Scientist: The target is PqqD from Tistrella, a peptide chaperone in pyrroloquinoline quinone biosynthesis.

Its sequence is: MNGGELPDPSARPRLARGVRLRQDPVRNRIILLAPESVIEANPSALAVLKACTGEVTIAAMAADLAARFGADRALVEADIRRLIADLVRRRLVVLA

The starting minibinder, 64 residues long, is: QETPLEIVKKMSPEERAAVKREARRQFAIYLRRAAAGELEGDYRASGEAFRLFQYHDAINELEA

Here is the predicted structure of the unmutated complex.
């Protein structure tokens, strides 16, 4: 029972133009660089953002992350869909 | 400076299992927070979780 605001699991998210990830190994942190902001993304958001290459569906990234971390695939997919919707609203991610 | 792989090679099997369990727990917590709109992490706790994920990935690589 998904609303029309959540992206379909077949969508292939990618970082928006001018948005990129940068690892700061000195601080052991990853930051999201955007044209108007710098965001210290939480570590799970970052794992999802690393998969936002335009080449991977939401379903596939959920399957991969759930398997890697031993988590429930359906719960991971639902959370990823909500996260991607928020990232699109923030203009950090676009659906290809 | 030691790489995550060099660090996890020194761990006992019990230590590696503990890292993997904690990484799984932290992954779920932060993913749920991100899904709720909390994109930014707690300054210190997020850094610790990031290191745990690095160790977790290195352990998986080592044991593959």
């Amino acid at each position: 029972m998904n609303g029309g605001e959540l992206p379909d699991p077949s969508a292939r998210p990618r970082l928006a133009r001018g948005v990129r990830l940068r690892q700061d190994p000195v601080r052991n942190r990853i930051i999201l660089l955007a044209p108007e902001s710098v965001i210290e993304a939480n570590p799970s958001a970052l794992a999802v953002l690393k998969a936002c290459t335009g080449e991977v569906t939401i379903a596939a990234m959920a399957a991969d992350l759930a398997a890697r971390f031993g988590a429930d695939r359906a719960l991971v997919e639902a959370d990823i869909r909500r996260l991607i919707a928020d990232l699109v609203r923030r203009r950090l991610v676009v659906l290809a | 400076q030691e790489t995550p792989l060099e660090i996890v090679k020194k761990m006992s099997p019990e230590e590696r299992a503990a890292v993997k369990r904690e990484a799984r727990r932290q992954f779920a917590i932060y993913l749920r927070r991100a899904a709720a709109g909390e994109l930014e992490g707690d300054y210190r706790a997020s850094g610790e979780a990031f290191r745990l994920f690095q160790y977790h990935d290195a352990i998986n690589e080592l044991e593959a």

Where does it sit on the target?

Colleague: Everything said here about structures and binding comes from computation, not measurement. The binder's second helix lies against target helices bearing Ser44, Phe69, Val76 and Asp79. The following loop runs along target residues Ile39 to Asn42, and the third helix covers target Pro43 and Phe69.

Scientist: The starting design is the current lead. What happens to the binder with glycine in place of Leu31, aspartate in place of Glu38 and lysine in place of Ser46?

Colleague: The mutant ranks far lower. In the second helix, Gly31 gives up leucine's packing against target Ser44, Val76 and Asp79. Asp38 keeps its backbone hydrogen bond and Lys46 gains a salt bridge with target Glu40, so the missing leucine is the likeliest cause.

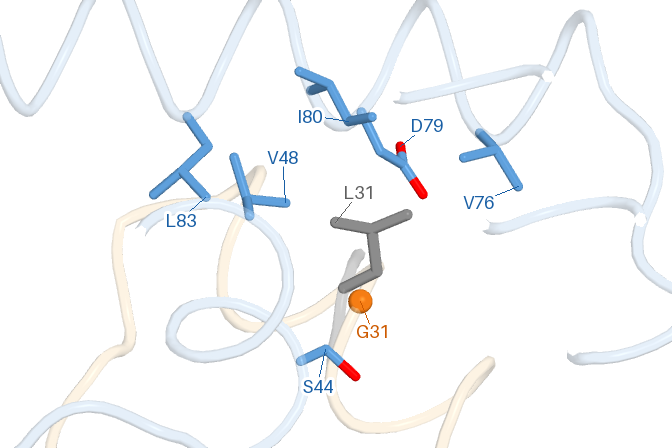
Glycine in place of Leu31 near target Ser44, Val76 and Asp79, with the old side chain gray, the new residue orange and target residues blue. Dashes in these pictures mark polar contacts in a single prediction; the text counts only contacts that most of the models share.

Scientist: And valine in place of Phe27?

Colleague: The calculation disfavors it. From the second helix, Phe27 nestles against target Ser44, Leu65 and Phe69. Valine keeps the backbone hydrogen bond but packs only against target Phe69, probably because it is too short to fill the space.

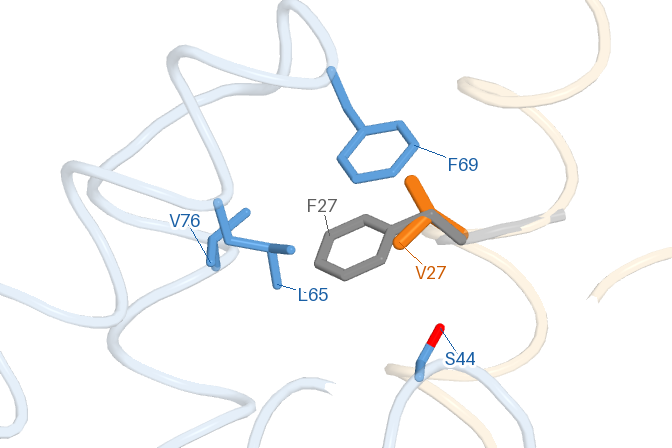
Valine in place of Phe27, near target Ser44, Leu65 and Phe69.

Scientist: What about aspartate in place of Leu31?

Colleague: It comes out far behind, with no reliable placement on the target. Leucine touches target Val76 and Asp79, so aspartate would presumably bury a negative charge beside another one.

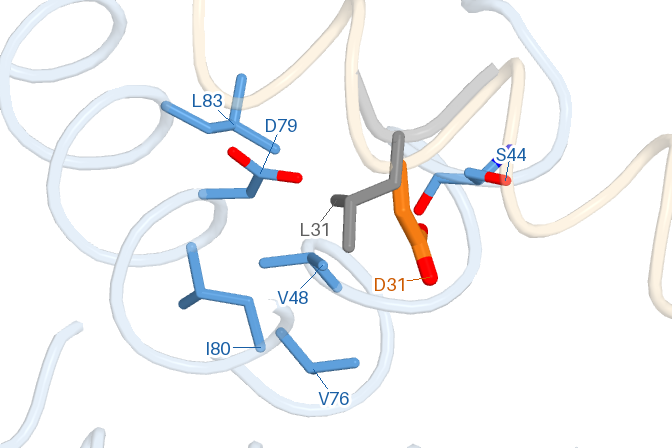
Aspartate in place of Leu31, overlaid on the earlier pose near target Val76 and Asp79.

Scientist: Take methionine in place of Phe27, threonine in place of Leu31 and tyrosine in place of Ala35.

Colleague: That ranks far worse, and its position is uncertain. Hydrophobic packing may suffer at 27 and 31, while tyrosine may crowd target Asp79, where Ala35 rests. These effects cannot be separated.

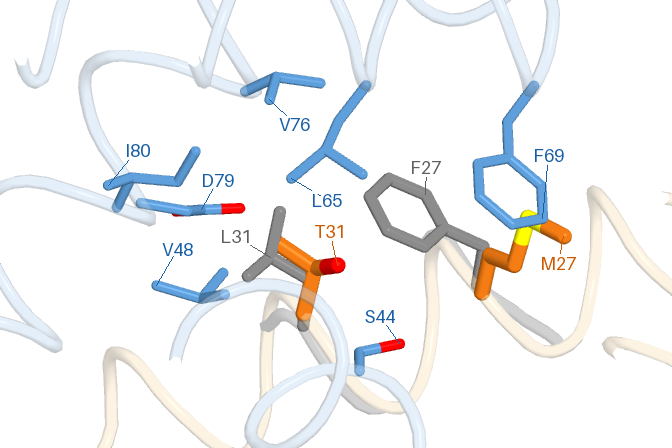
Methionine in place of Phe27 and threonine in place of Leu31, overlaid on the earlier pose near target Phe69 and Val76.

Scientist: How about threonine in place of Arg32, isoleucine in place of Gly37 and valine in place of Ala49?

Colleague: The modelled interface deteriorates sharply. Position 32 trades its salt bridge with target Asp79 for a hydrogen bond. The loop loses backbone bonds to target Arg90, Asn42 and Glu40, perhaps because its shape needs glycine's flexibility. Val49, in the third helix, still touches target Pro43.

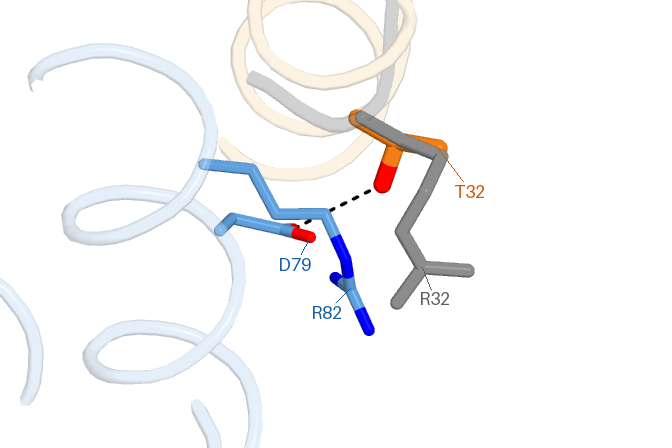
Threonine in place of Arg32, near target Asp79 and Arg82.

Scientist: And leucine in place of Phe27, tyrosine in place of Leu39 and leucine in place of Ala49?

Colleague: This mutant is strongly disfavored. In the loop, Tyr39 reaches further and hydrogen-bonds to target Asp86, but loses the backbone pairing with target Asn42. Backbone bonds to target Ser44 and Arg90 also go. Both new leucines keep their predecessors' packing partners, so the lost bonds may matter more.

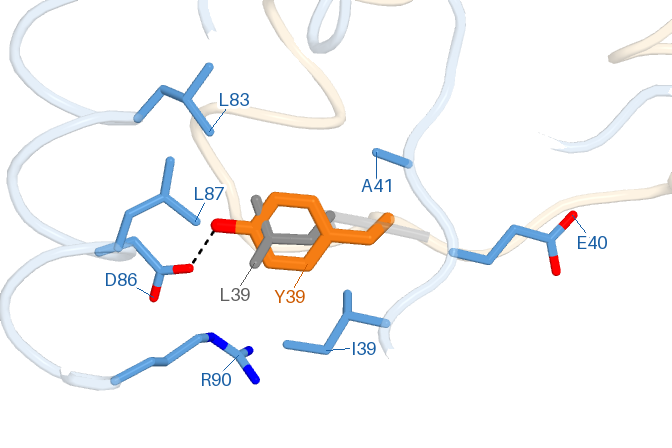
Tyrosine in place of Leu39, near target Asp86, Leu87 and Arg90.

Scientist: What of leucine in place of Ala34, lysine in place of Gly37 and glutamine in place of Tyr43?

Colleague: It ranks far lower, without a dependable pose. Ala34 fits against target Ala45 and Leu83, where leucine may be too large, and lysine would bring positive charge near target Arg90. Both explanations are guesses from the old contacts.

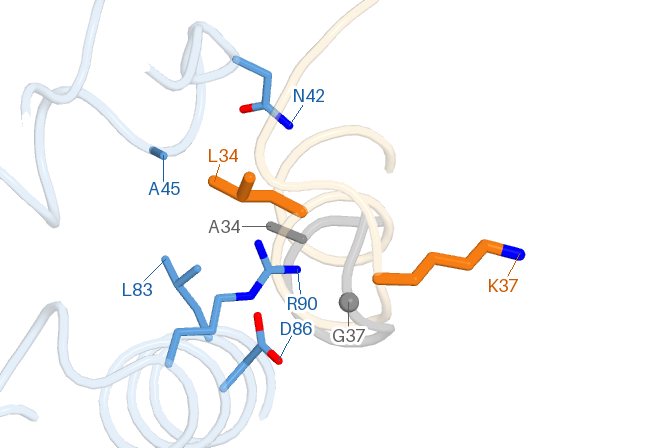
Leucine in place of Ala34 and lysine in place of Gly37, overlaid on the earlier pose near target Ala45, Leu83 and Arg90.

Scientist: Consider phenylalanine in place of Ala34, serine in place of Gly41 and serine in place of Ala49.

Colleague: The prediction puts it far behind and cannot place it confidently. Crowding at 34 is again plausible, although the serines could disturb Gly41's backbone pairing with target Glu40 or Ala49's nonpolar contact with target Pro43.

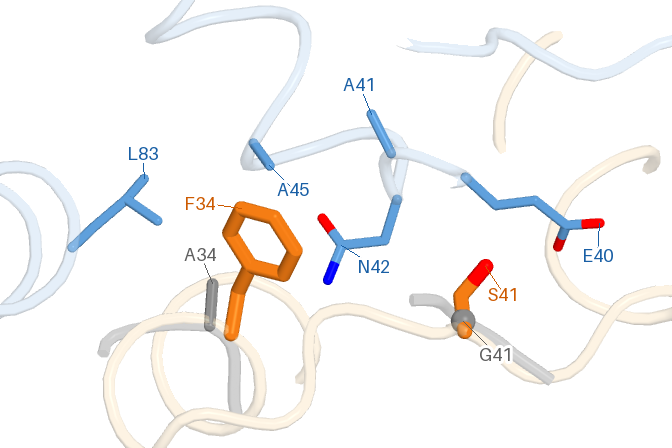
Phenylalanine in place of Ala34 and serine in place of Gly41, overlaid on the earlier pose near target Glu40, Ala45 and Leu83.

Scientist: What about glutamine in place of Tyr30, arginine in place of Tyr43 and valine in place of Ala49?

Colleague: This ranks higher and becomes the current lead. Arg43, in the third helix, forms a salt bridge with target Glu40 despite the like charge of target Arg29 nearby. Gln30 sheds tyrosine's packing but keeps the backbone bond to target Asn42, Val49 stays on target Pro43, and Gly41 loses its backbone pairing. The salt bridge may outweigh the losses.

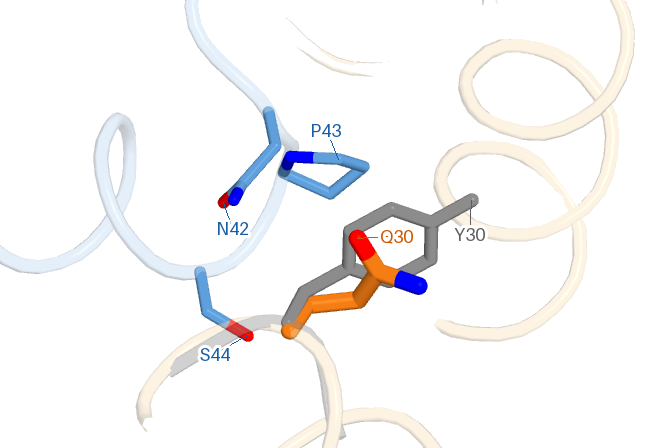
Glutamine in place of Tyr30, near target Asn42 and Pro43.

Scientist: And tyrosine in place of Asp57?

Colleague: The ranking hardly moves, so the current lead stays. This third-helix position exchanges a salt bridge with target Arg68 for contact with target Phe69, while Arg43 loses its salt bridge. Gains and losses seem to cancel.

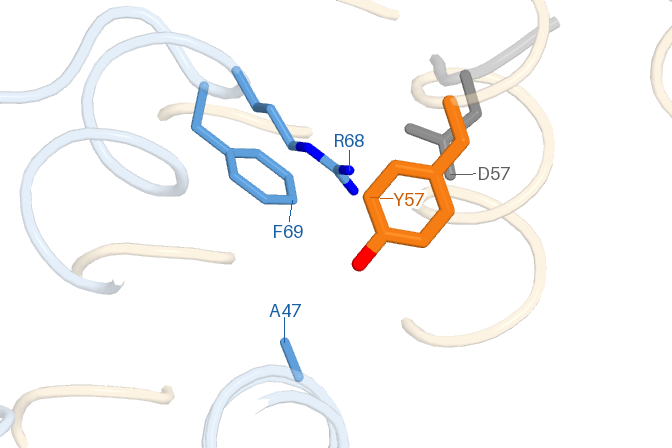
Tyrosine in place of Asp57, near target Arg68 and Phe69.

Scientist: How do tryptophan in place of Leu39, tyrosine in place of Phe50 and glutamate in place of Asn60 fare?

Colleague: Together they rank worse. Trp39 adds contacts, including target Leu83 and Leu92, but Gly37 loses its bond to target Arg90 and Phe27 leaves target Val76. The large ring may shift the binder. Tyr50 touches target Arg29 instead of Ile30, and Glu60 finds no lasting partner.

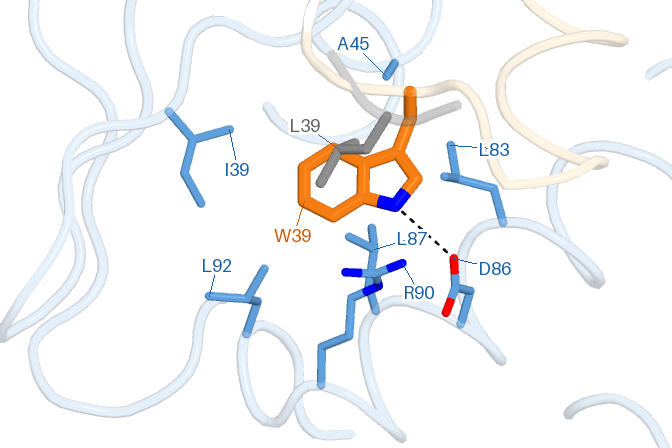
Tryptophan in place of Leu39, near target Leu83, Leu87 and Leu92.

Scientist: Take methionine in place of Ala23, tyrosine in place of Leu39 and tryptophan in place of His56.

Colleague: The calculation strongly disfavors them. Met23 and Trp56 still touch target Phe69, but histidine's hydrogen bond to the backbone of target Arg68 disappears. Tyr39 bonds to target Asp86 while Gly37 lets go of target Arg90. That loss recurs with aromatic residues at 39, suggesting they strain the loop.

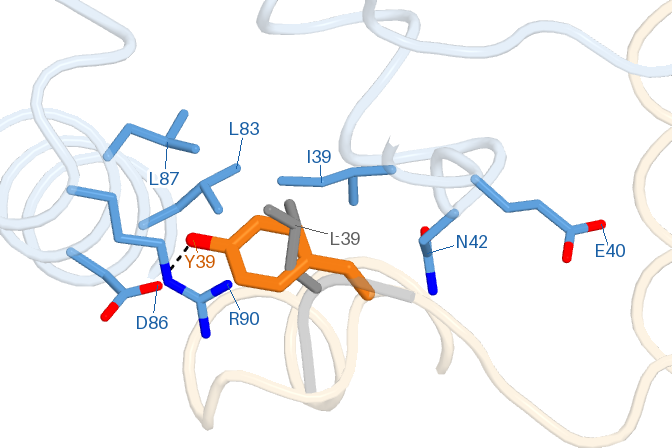
Tyrosine in place of Leu39, near target Asn42, Asp86 and Arg90.

Scientist: And methionine in place of Gln30, tyrosine in place of Arg43 and leucine in place of Phe53?

Colleague: The mutant comes out behind. Met30 adds packing against target Asn42, but Tyr43 cannot form the salt bridge with target Glu40. Leu53 meets target Pro43 and Phe69 with a smaller side chain. Either of those last two edits could be responsible.

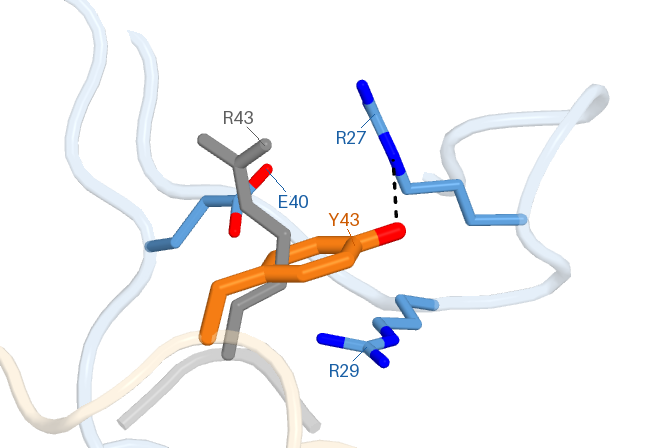
Tyrosine in place of Arg43, near target Arg27, Arg29 and Glu40.

Scientist: What about phenylalanine in place of the binder's Glu40, glutamate in place of Gly41 and alanine in place of His56?

Colleague: It ranks about level, and the current lead is kept. Phe40 preserves contact with target Ile39, Glu41 leans on target Asn42, and Ala56 loses touch with the target. Histidine may be dispensable, unless the loop edits compensate.

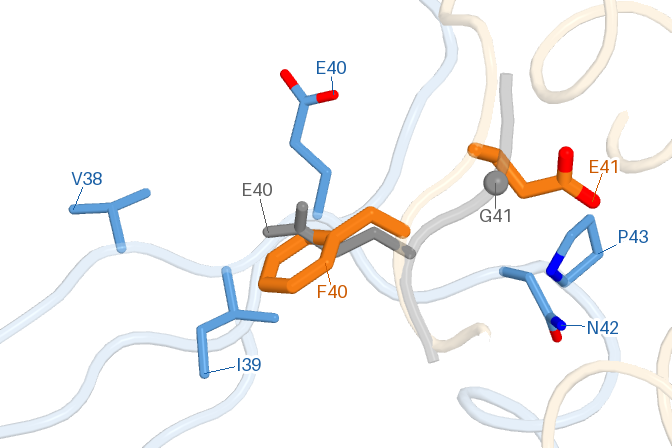
Phenylalanine in place of Glu40 and glutamate in place of Gly41, near target Ile39 and Asn42.

Scientist: And methionine in place of Phe53?

Colleague: The modelled interface deteriorates. Methionine still reaches target Pro43 and Phe69 from the third helix, but Phe27 loses target Val76 and His56 stops packing against target Arg68. A rigid, flat ring probably supports this region better.

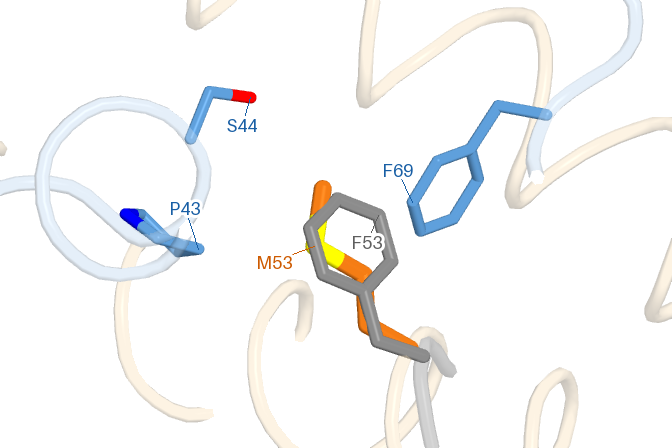
Methionine in place of Phe53, near target Pro43 and Phe69.

Scientist: What does leucine in place of His56 do?

Colleague: It is favored by the calculation and joins the current lead. Leucine keeps contact with target Phe69, whose ring plausibly suits a nonpolar neighbor. Histidine's bond to the backbone of target Arg68 goes, but Asn60 now supplies one. Phe50 also parts from target Asn28 and Ile30.

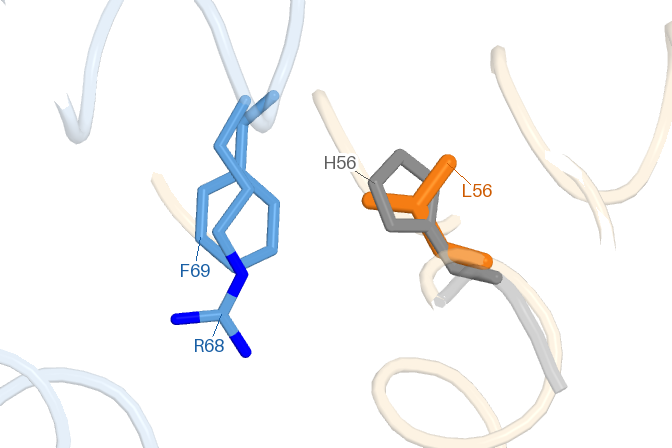
Leucine in place of His56, near target Arg68 and Phe69.

Scientist: Consider serine in place of Arg24, glutamate in place of Gln26 and leucine in place of Phe27.

Colleague: That ranks far lower. Leu27 retains packing against target Phe69 but loses it with target Ser44, Leu65, Ala71 and Val76, resembling valine at this position. Ser24 swaps arginine's packing for a hydrogen bond to the target backbone, and Glu26 remains peripheral. Reduced packing along the second helix is the likely cost.

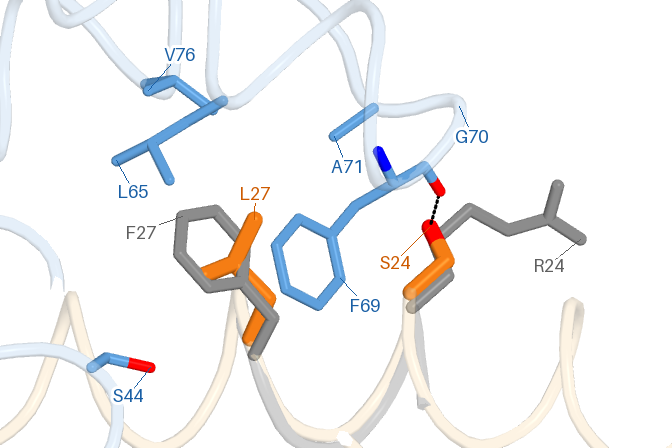
Leucine in place of Phe27 and serine in place of Arg24, near target Leu65, Phe69 and Gly70.

Scientist: How about asparagine in place of Arg24, lysine in place of Arg32 and tryptophan in place of the binder's Glu40?

Colleague: It falls behind in the prediction. Asn24 hydrogen-bonds to the backbone of target Phe69 and Gly70 instead of lying against them. Lys32, though still positive, only grazes target Asp79, and Trp40 loses the bond to the backbone of target Glu40. Any of these may contribute.

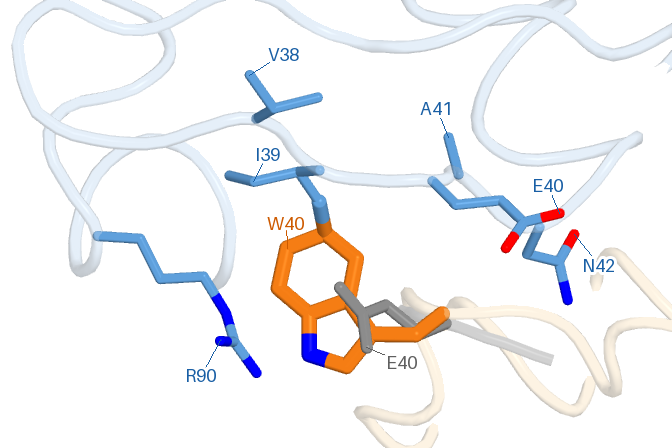
Tryptophan in place of Glu40, near target Ile39 and Glu40.

Scientist: And glycine in place of Gln1, glutamate in place of Ala45 and serine in place of Phe50?

Colleague: This mutant comes out ahead and becomes the current lead. Binder positions 1 and 45 have no stable target contact before or after. Ser50 gives up packing against target Pro43 and Leu46, and Glu38 loses its bond to target Asn42. The contacts do not explain the gain.

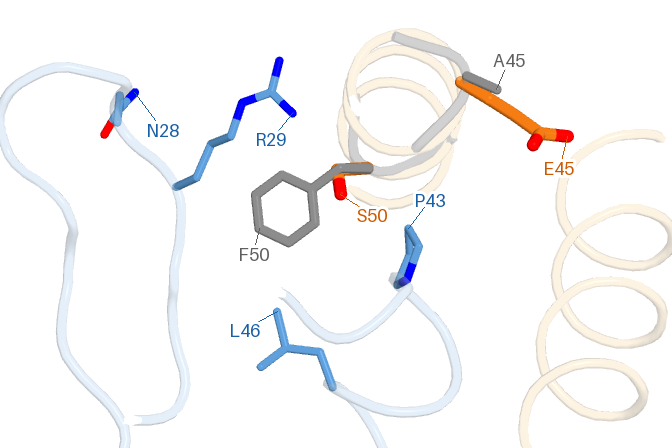
Serine in place of Phe50 and glutamate in place of Ala45, with target Asn28, Pro43 and Leu46.

Scientist: Which design is best overall?

Colleague: That one, which ranks far above the start and has a confidently predicted interface. It carries Gly1, Gln30, Arg43, Glu45, Val49, Ser50 and Leu56.

Its sequence is: GETPLEIVKKMSPEERAAVKREARRQFAIQLRRAAAGELEGDRRESGEVSRLFQYLDAINELEA

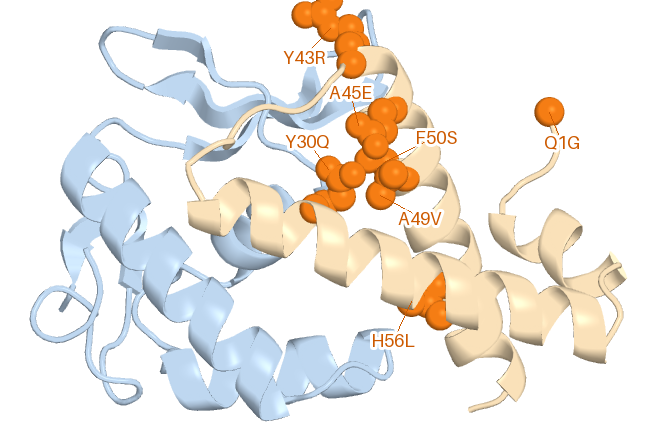
The final complex, with the target pale blue, the binder pale orange and side chains that differ from the start as orange spheres.

Scientist: So what does this target want from a binder?

Colleague: The predictions favor a hydrophobic core: Phe27, Phe53 and Leu56 around target Phe69, and Leu31 against target Val76 and Ile80. Single edits support each of these choices.

Combined edits give more tentative guidance. They favor arginine at 24 for packing, and at 32 and 43 for salt bridges with target Asp79 and Glu40. They also favor a small residue at 34, with Gly37 and Leu39 holding the loop's backbone bonds to target Arg90 and Asn42.

The predictions argue against replacing the rings at 27 and 53 with nonaromatic side chains, putting glycine or polar residues at 31, and adding bulk at 34, 37 or 39, even when a larger side chain touches more of the target.